Scientist: The target is an IS110 family transposase from Pseudomonadota, possibly a single domain of it. The site spans two helices and the neighboring loops and strand, and the binder is a nanobody.

Target sequence: MSHFYLGIDVSKAKLDCALRLSNGKFRAKVVPNSLEGFTALLTWLNAQKAESVQVCMEATGIYWEDVAQHLATNGLTVSVVNPAQIKAYGASRLTRSKTDMVDAKLIADFCAERKPSAWQPRCEAEVTLR

Starting nanobody: EVQLVESGGGLVQAGGSLRLSCAASGFTVSSYMMYWYRQAPGKEREWVAAIARDGRTEYADSVKGRFTISRDNSKNTVYLQMNSLKPEDTAVYYCNVIRFENGVLLGEYWGQGTQVTVSS

Folding the sequences together gives this model.
């Protein structure tokens, strides 16, 4: 079973997603930061045959919270990482370009190398008691 | 064994209503995001509606305000209420789930489909 790492650069309006393959190459997707976009992301991961995936994103602002909760409660392993660690990691690699997709790839590389622990979503009882 | 079985399709005149059902077995519908798709003859399969684990719903623009996705967890069933039907809604309708657990893709599952035909 191949293991994949998905880096997500989260903004208010969109998610820049970089799927790191076992050979170190990437496949890229941009989706809205909305339920429609979360739907498209899950469908896309299935189409990529991402048999085992760990998702990573930075804890920057508040716009990561909804996507992290959605993905984790729908069965993906999600790590939410301190922005300072991603910044330090990027500096050590002498990255020249600062695009959202370059940031997503950097987050995926961090995830593959450092294997951060899984973030804990709200429990099912709190979500479903309505 | 995962199984999805659609029912409720049929022939209806424009302006009419139908309710489709998707009975699931082998998993709990409230644990995963559930989808409706449709495929008209000679066209690609297109997304219609989704219901998330937390109950939030989303719709394709072409059906907003006319279709409603819902679920009944006691019957392990997802529904699509289709109102104000138009001839362009004629298609085979499919229920779909993509299951992930602990970061592992368990698979994508489809029902057999149910035919909806809207006469003008």
């Amino acid at each position: 079973m191949s293991h994949f790492y998905l880096g997500i650069d989260v903004s208010k309006a969109k998610l820049d997603c970089a799927l790191r393959l076992s050979n170190g190459k990437f496949r890229a997707k941009v989706v809205p930061n909305s339920l429609e976009g979360f739907t498209a992301l899950l469908t896309w991961l299935n189409a990529q045959k991402a048999e085992s995936v760990q998702v990573c994103m930075e804890a920057t602002g508040i716009y990561w919270e909804d996507v992290a909760q959605h993905l984790a409660t729908n069965g993906l392993t999600v790590s939410v990482v301190n922005p300072a660690q991603i910044k330090a990691y990027g500096a050590s690699r002498l990255t020249r370009s600062k695009t959202d997709m370059v940031d997503a790839k950097l987050i995926a590389d961090f995830c593959a190398e450092r294997k951060p622990s899984a973030w804990q979503p709200r429990c099912e009882a709190e979500v479903t008691l309505r | 064994e995962v199984q999805l079985v659609e029912s409720g399709g049929g022939l209806v005149q424009a302006g009419g209503s139908l309710r489709l059902s998707c009975a699931a077995s082998g998993f709990t519908v409230s644990s995963y995001m559930m989808y409706w798709y449709r495929q008209a003859p000679g066209k690609e399969r297109e997304w219609v509606a989704a219901i998330a684990r937390d109950g939030r719903t989303e719709y394709a623009d072409s059906v907003k305000g006319r279709f409603t996705i819902s679920r009944d967890n006691s019957k392990n069933t997802v529904y699509l209420q289709m109102n104000s039907l138009k001839p362009e809604d004629t298609a085979v309708y499919y229920c779909n789930v993509i299951r992930f657990e602990n970061g592992v893709l368990l698979g994508e599952y489809w029902g057999q489909g149910t035919q909806v035909t809207v006469s003008s």

Colleague: Every structure and outcome here is computed, with nothing measured. Numbering runs sequentially along each chain rather than by an antibody scheme.

Scientist: Suppose Leu105Arg were introduced into the binder's CDR3. What would happen to binding?

Colleague: It would probably weaken. Leucine rests against target Asn46, Ala50 and Glu51. Arginine keeps the backbone hydrogen bond to Glu51 and adds bonds to Asn46, but loses the packing against Ala50 and Glu51 and approaches target Lys49. Lost packing and charge repulsion may outweigh the new bonds.

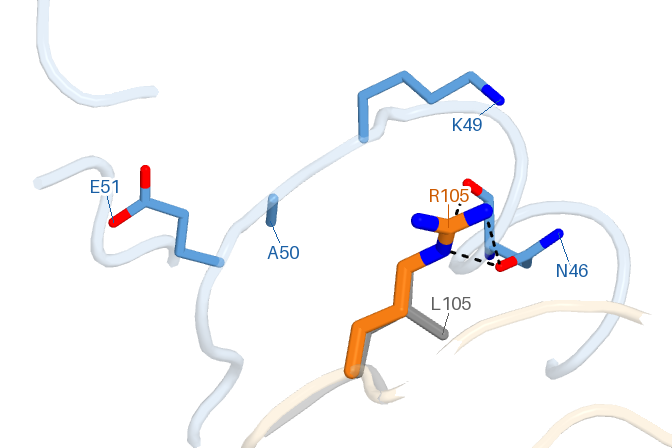
Leu105Arg, with the old side chain gray, the new one orange, and target Asn46, Lys49, Ala50 and Glu51 blue. Only one of the repeated predictions is pictured each time, with dashes for its possible hydrogen bonds; a bond that most other predictions lack is treated as absent in the text.

Scientist: Does Met33Pro, in CDR1, improve binding?

Colleague: No, predicted binding gets worse. Methionine touches target Leu35, Thr39 and His70, and its backbone hydrogen-bonds to Asn74. Proline touches only His70 and Asn74, without that bond. Its short ring and lack of a backbone amide hydrogen may both be costly.

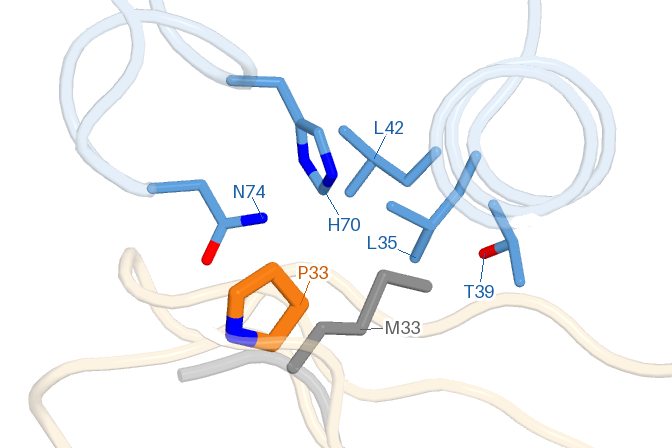
Met33Pro with target Leu35, Thr39, His70 and Asn74.

Scientist: Give me a call on Tyr32Arg with Tyr35His, both in CDR1: keep, cut, or indifferent?

Colleague: Keep; predicted binding improves, and this mutant becomes the baseline. Position 32 only grazes target Asn74 either way. His35 preserves tyrosine's contact with target Thr39 and adds a hydrogen bond, suiting that polar neighbor, while binder Ala52 settles against target Leu35 and His70. Since the substitutions come together, neither earns sole credit.

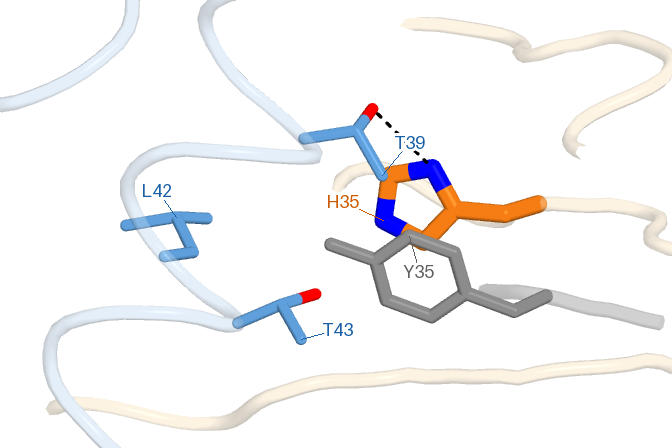
Tyr35His with target Thr39, Leu42 and Thr43.

Scientist: Would the CDR1 mutant Met33Leu outcompete the baseline?

Colleague: Plausibly not; they look evenly matched in the predictions, so methionine stays. Leucine retains the backbone bond to target Asn74 and adds contact with Phe38. Set beside proline, this suggests the backbone bond matters more than the exact hydrophobic side chain.

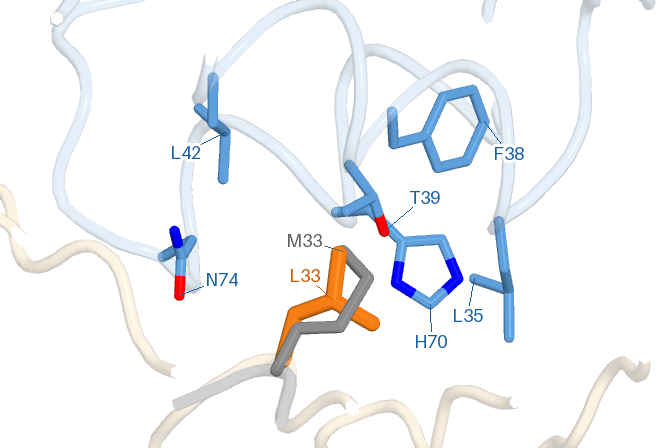
Met33Leu with target Leu35, Phe38, His70 and Asn74.

Scientist: Would ordering Ala50Phe, in the binder's CDR2, give me a better binder?

Colleague: No, one predicted to be far worse. Alanine lies just within reach of target Leu35 and Thr39. The mutant cannot be placed reliably on the target, so its contacts are unknown, though the ring may simply be too large.

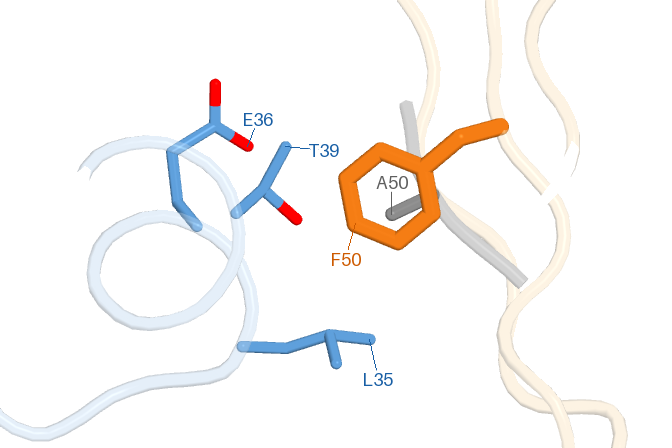
Ala50Phe with target Leu35, Glu36 and Thr39.

Scientist: Suppose Glu58Asp went into CDR2. What would happen to binding?

Colleague: It is expected to improve, so Asp58 joins the baseline. The shorter acid keeps contact with target Leu35 and a hydrogen bond to Glu36's backbone, giving up Ser34 and the bond to Leu35's backbone. Elsewhere, binder Tyr37 bonds to target Thr43, and binder Ile98 meets target Asn46. Perhaps shortening lets the wider interface seat better.

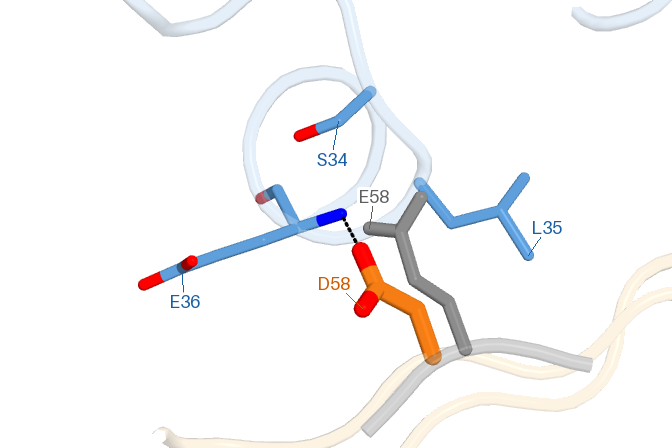
Glu58Asp with target Ser34, Leu35 and Glu36.

Scientist: Does His35Tyr in CDR1, with Glu108Pro in CDR3, improve binding?

Colleague: No, computed binding is far worse. Tyr35 still touches target Thr39, and Pro108 touches target Asn46, but the hydrogen bond at each position disappears. Packing alone seems a poor substitute beside these polar residues, although the two effects cannot be separated.

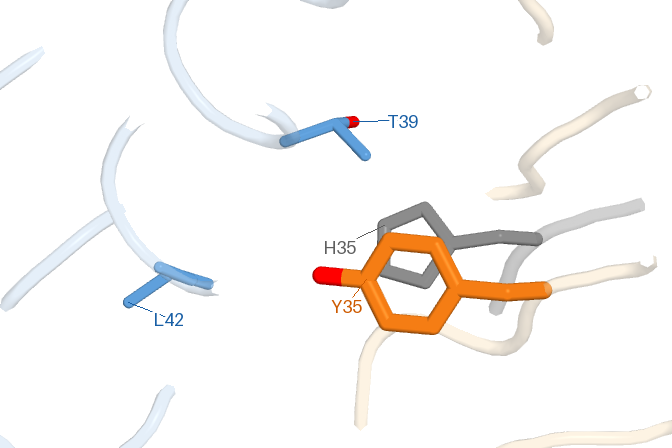
His35Tyr with target Thr39 and Leu42.

Scientist: What's your call on binder Ala50Val in CDR2: keep, cut, or indifferent?

Colleague: Keep; modelled binding improves, giving a new baseline. Valine rests against target Leu35, which alanine hardly reaches, though binder Trp47 loses contact with target Thr39. Given the phenylalanine result, there appears to be room for only a modest hydrophobic addition.

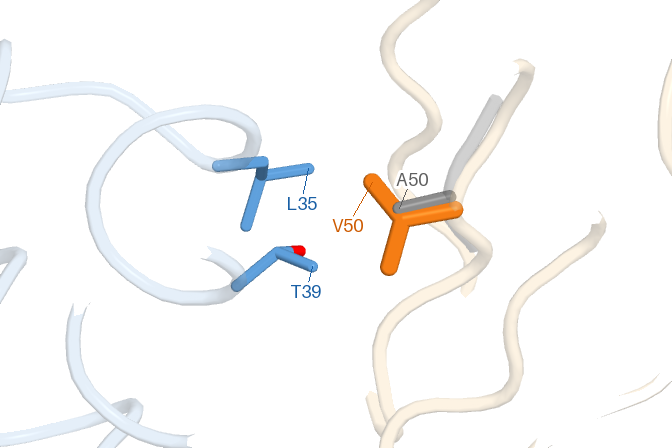
Ala50Val with target Leu35 and Thr39.

Scientist: Would Glu101Lys, in CDR3, outcompete that baseline?

Colleague: Plausibly not; predicted binding is about level, so Glu101 stays. Both residues merely brush target Gly75, which may be why reversing the charge matters little. Binder Arg32 gains a hydrogen bond to the target's backbone while binder Arg53 loses one.

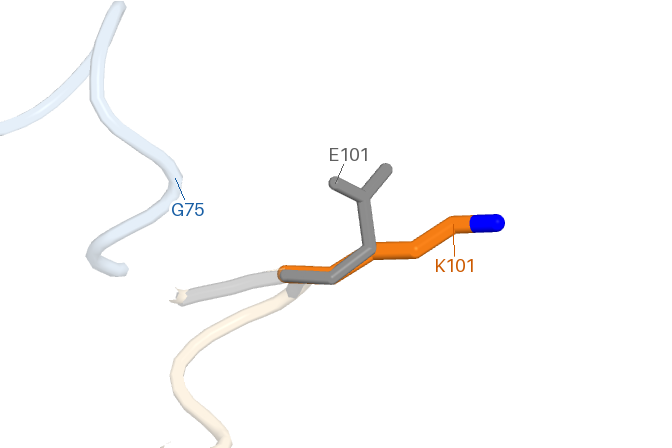
Glu101Lys with target Gly75.

Scientist: Would ordering Ala52Leu with Arg56Tyr, both in CDR2, get me a better binder?

Colleague: No, the prediction is a much worse one. In the baseline, Ala52 sits against target Leu35 and Arg56 forms a salt bridge with target Asp66. No trustworthy bound arrangement emerges for the mutant. Leucine may crowd the interface, and tyrosine lacks the charge for that bridge, but either or both could be responsible.

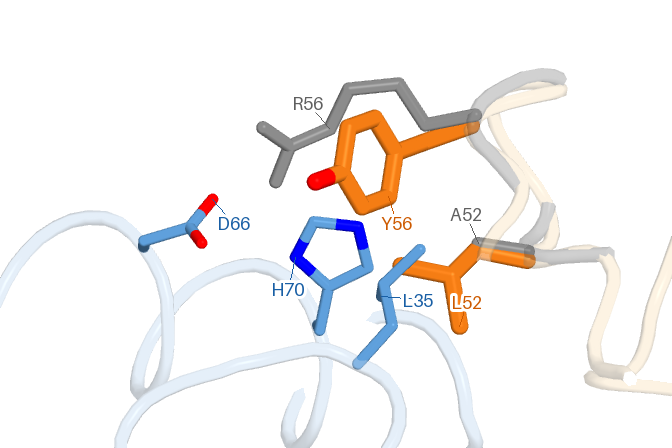
Ala52Leu and Arg56Tyr laid onto the earlier design's pose, with target Leu35, Asp66 and His70.

Scientist: Suppose CDR3 carried Asn102Phe. What then?

Colleague: Little change in binding is expected, and the baseline stands. Either residue makes a backbone-to-backbone hydrogen bond with target Gly75. That bond uses no side-chain atoms, and the ring finds no new partner.

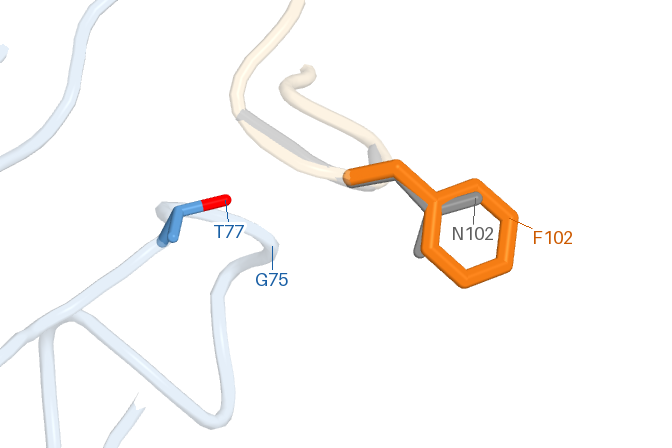
Asn102Phe with target Gly75 and Thr77.

Scientist: Does Phe100Ser, also in CDR3, improve binding?

Colleague: No, it weakens predicted binding. Phenylalanine nestles among target Leu42, Leu45, Gly75 and Leu76. Serine trades all that for a hydrogen bond to target Asn74's backbone. Binder Leu105 picks up contact with Leu45 and Leu76, but apparently cannot replace the ring on this hydrophobic patch.

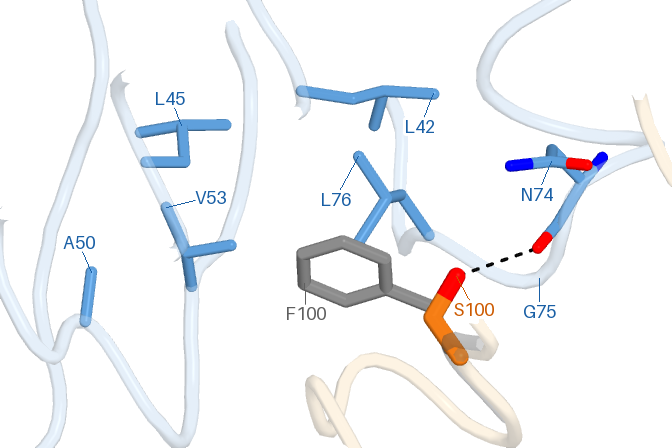
Phe100Ser with target Leu42, Leu45, Asn74, Gly75 and Leu76.

Scientist: And Glu101His in CDR3: keep, cut, or indifferent?

Colleague: Indifferent; computed binding is flat, so glutamate remains. Histidine likewise only skims target Gly75. Binder Arg32 again gains a bond to target Asn74's backbone, without evident benefit.

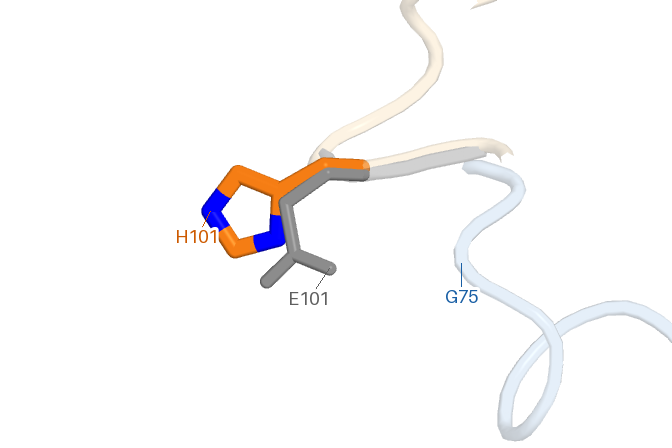
Glu101His with target Gly75.

Scientist: Would a mutant with Asp58Glu in CDR2 and Phe100Leu in CDR3 outcompete the baseline?

Colleague: No, it is predicted to lose by a wide margin. Leu100 keeps target Leu42, Gly75 and Leu76 but misses Leu45. Glu58 regains contact with target Ser34, while binder Tyr37 loses its bond to target Thr43. The earlier comparison at position 58 suggests glutamate contributes to the loss, leaving leucine's share uncertain.

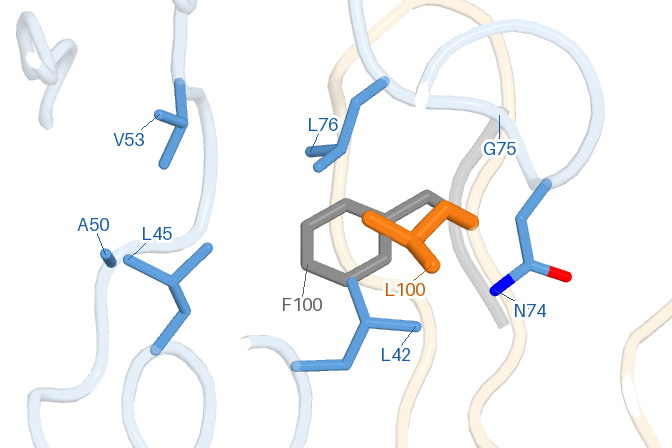
Phe100Leu with target Leu42, Leu45, Gly75 and Leu76.

Scientist: Would ordering Ser31Gly, in CDR1, give me a better binder?

Colleague: No, an equivalent one by prediction, so serine stays. It lies at the fringe of target Thr73 and Asn74, and glycine just grazes Thr73. There seems to be little contact to lose.

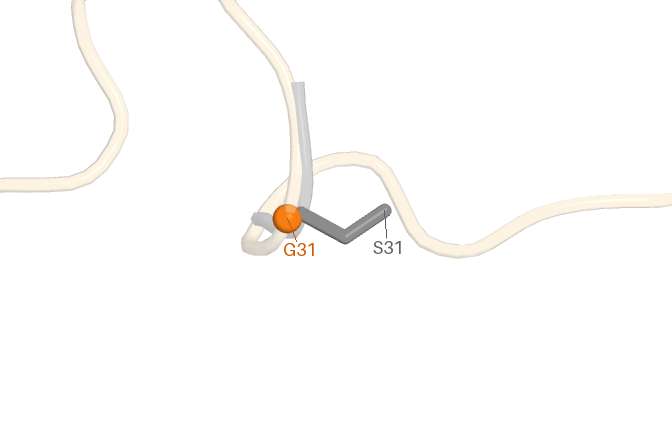
Ser31Gly, with no target residue close enough to be drawn.

Scientist: Which design comes out best overall?

Colleague: The one carrying Tyr32Arg, Tyr35His, Ala50Val and Glu58Asp. Its predicted binding is far better than the starting nanobody's, and its interface is modelled with confidence.

Final sequence: EVQLVESGGGLVQAGGSLRLSCAASGFTVSSRMMHWYRQAPGKEREWVAVIARDGRTDYADSVKGRFTISRDNSKNTVYLQMNSLKPEDTAVYYCNVIRFENGVLLGEYWGQGTQVTVSS

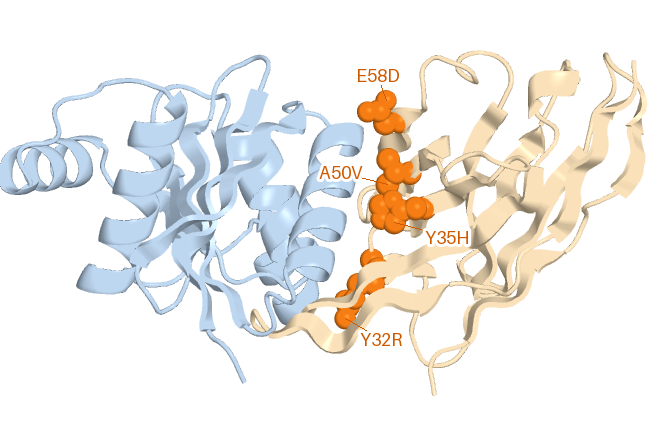
The final complex, with the target pale blue, the binder pale orange and the side chains that differ from the start as orange spheres.

Scientist: So what does this target want from a binder?

Colleague: The predictions favor well-sized hydrophobic side chains: binder Phe100 on target Leu42, Leu45 and Leu76, binder Leu105 beside target Ala50, and the small binder residues Val50 and Ala52 against target Leu35.

Around these, the favored design pairs binder His35, Tyr37, Arg56 and Glu108 with target Thr39, Thr43, Asp66 and Asn46, respectively, though none of those polar pairings is tested alone. Binder position 58 does better with the shorter acid. Backbone bonds link binder position 33 to target Asn74, and CDR3 to target Glu51, Val53 and Gly75.

On the binder, the predictions argue against proline at 33, a large ring at 50, serine at 100 and arginine at 105, and against paired substitutions that strip away those polar partners. Positions 31, 101 and 102 tolerate the substitutions tried but gain nothing from them.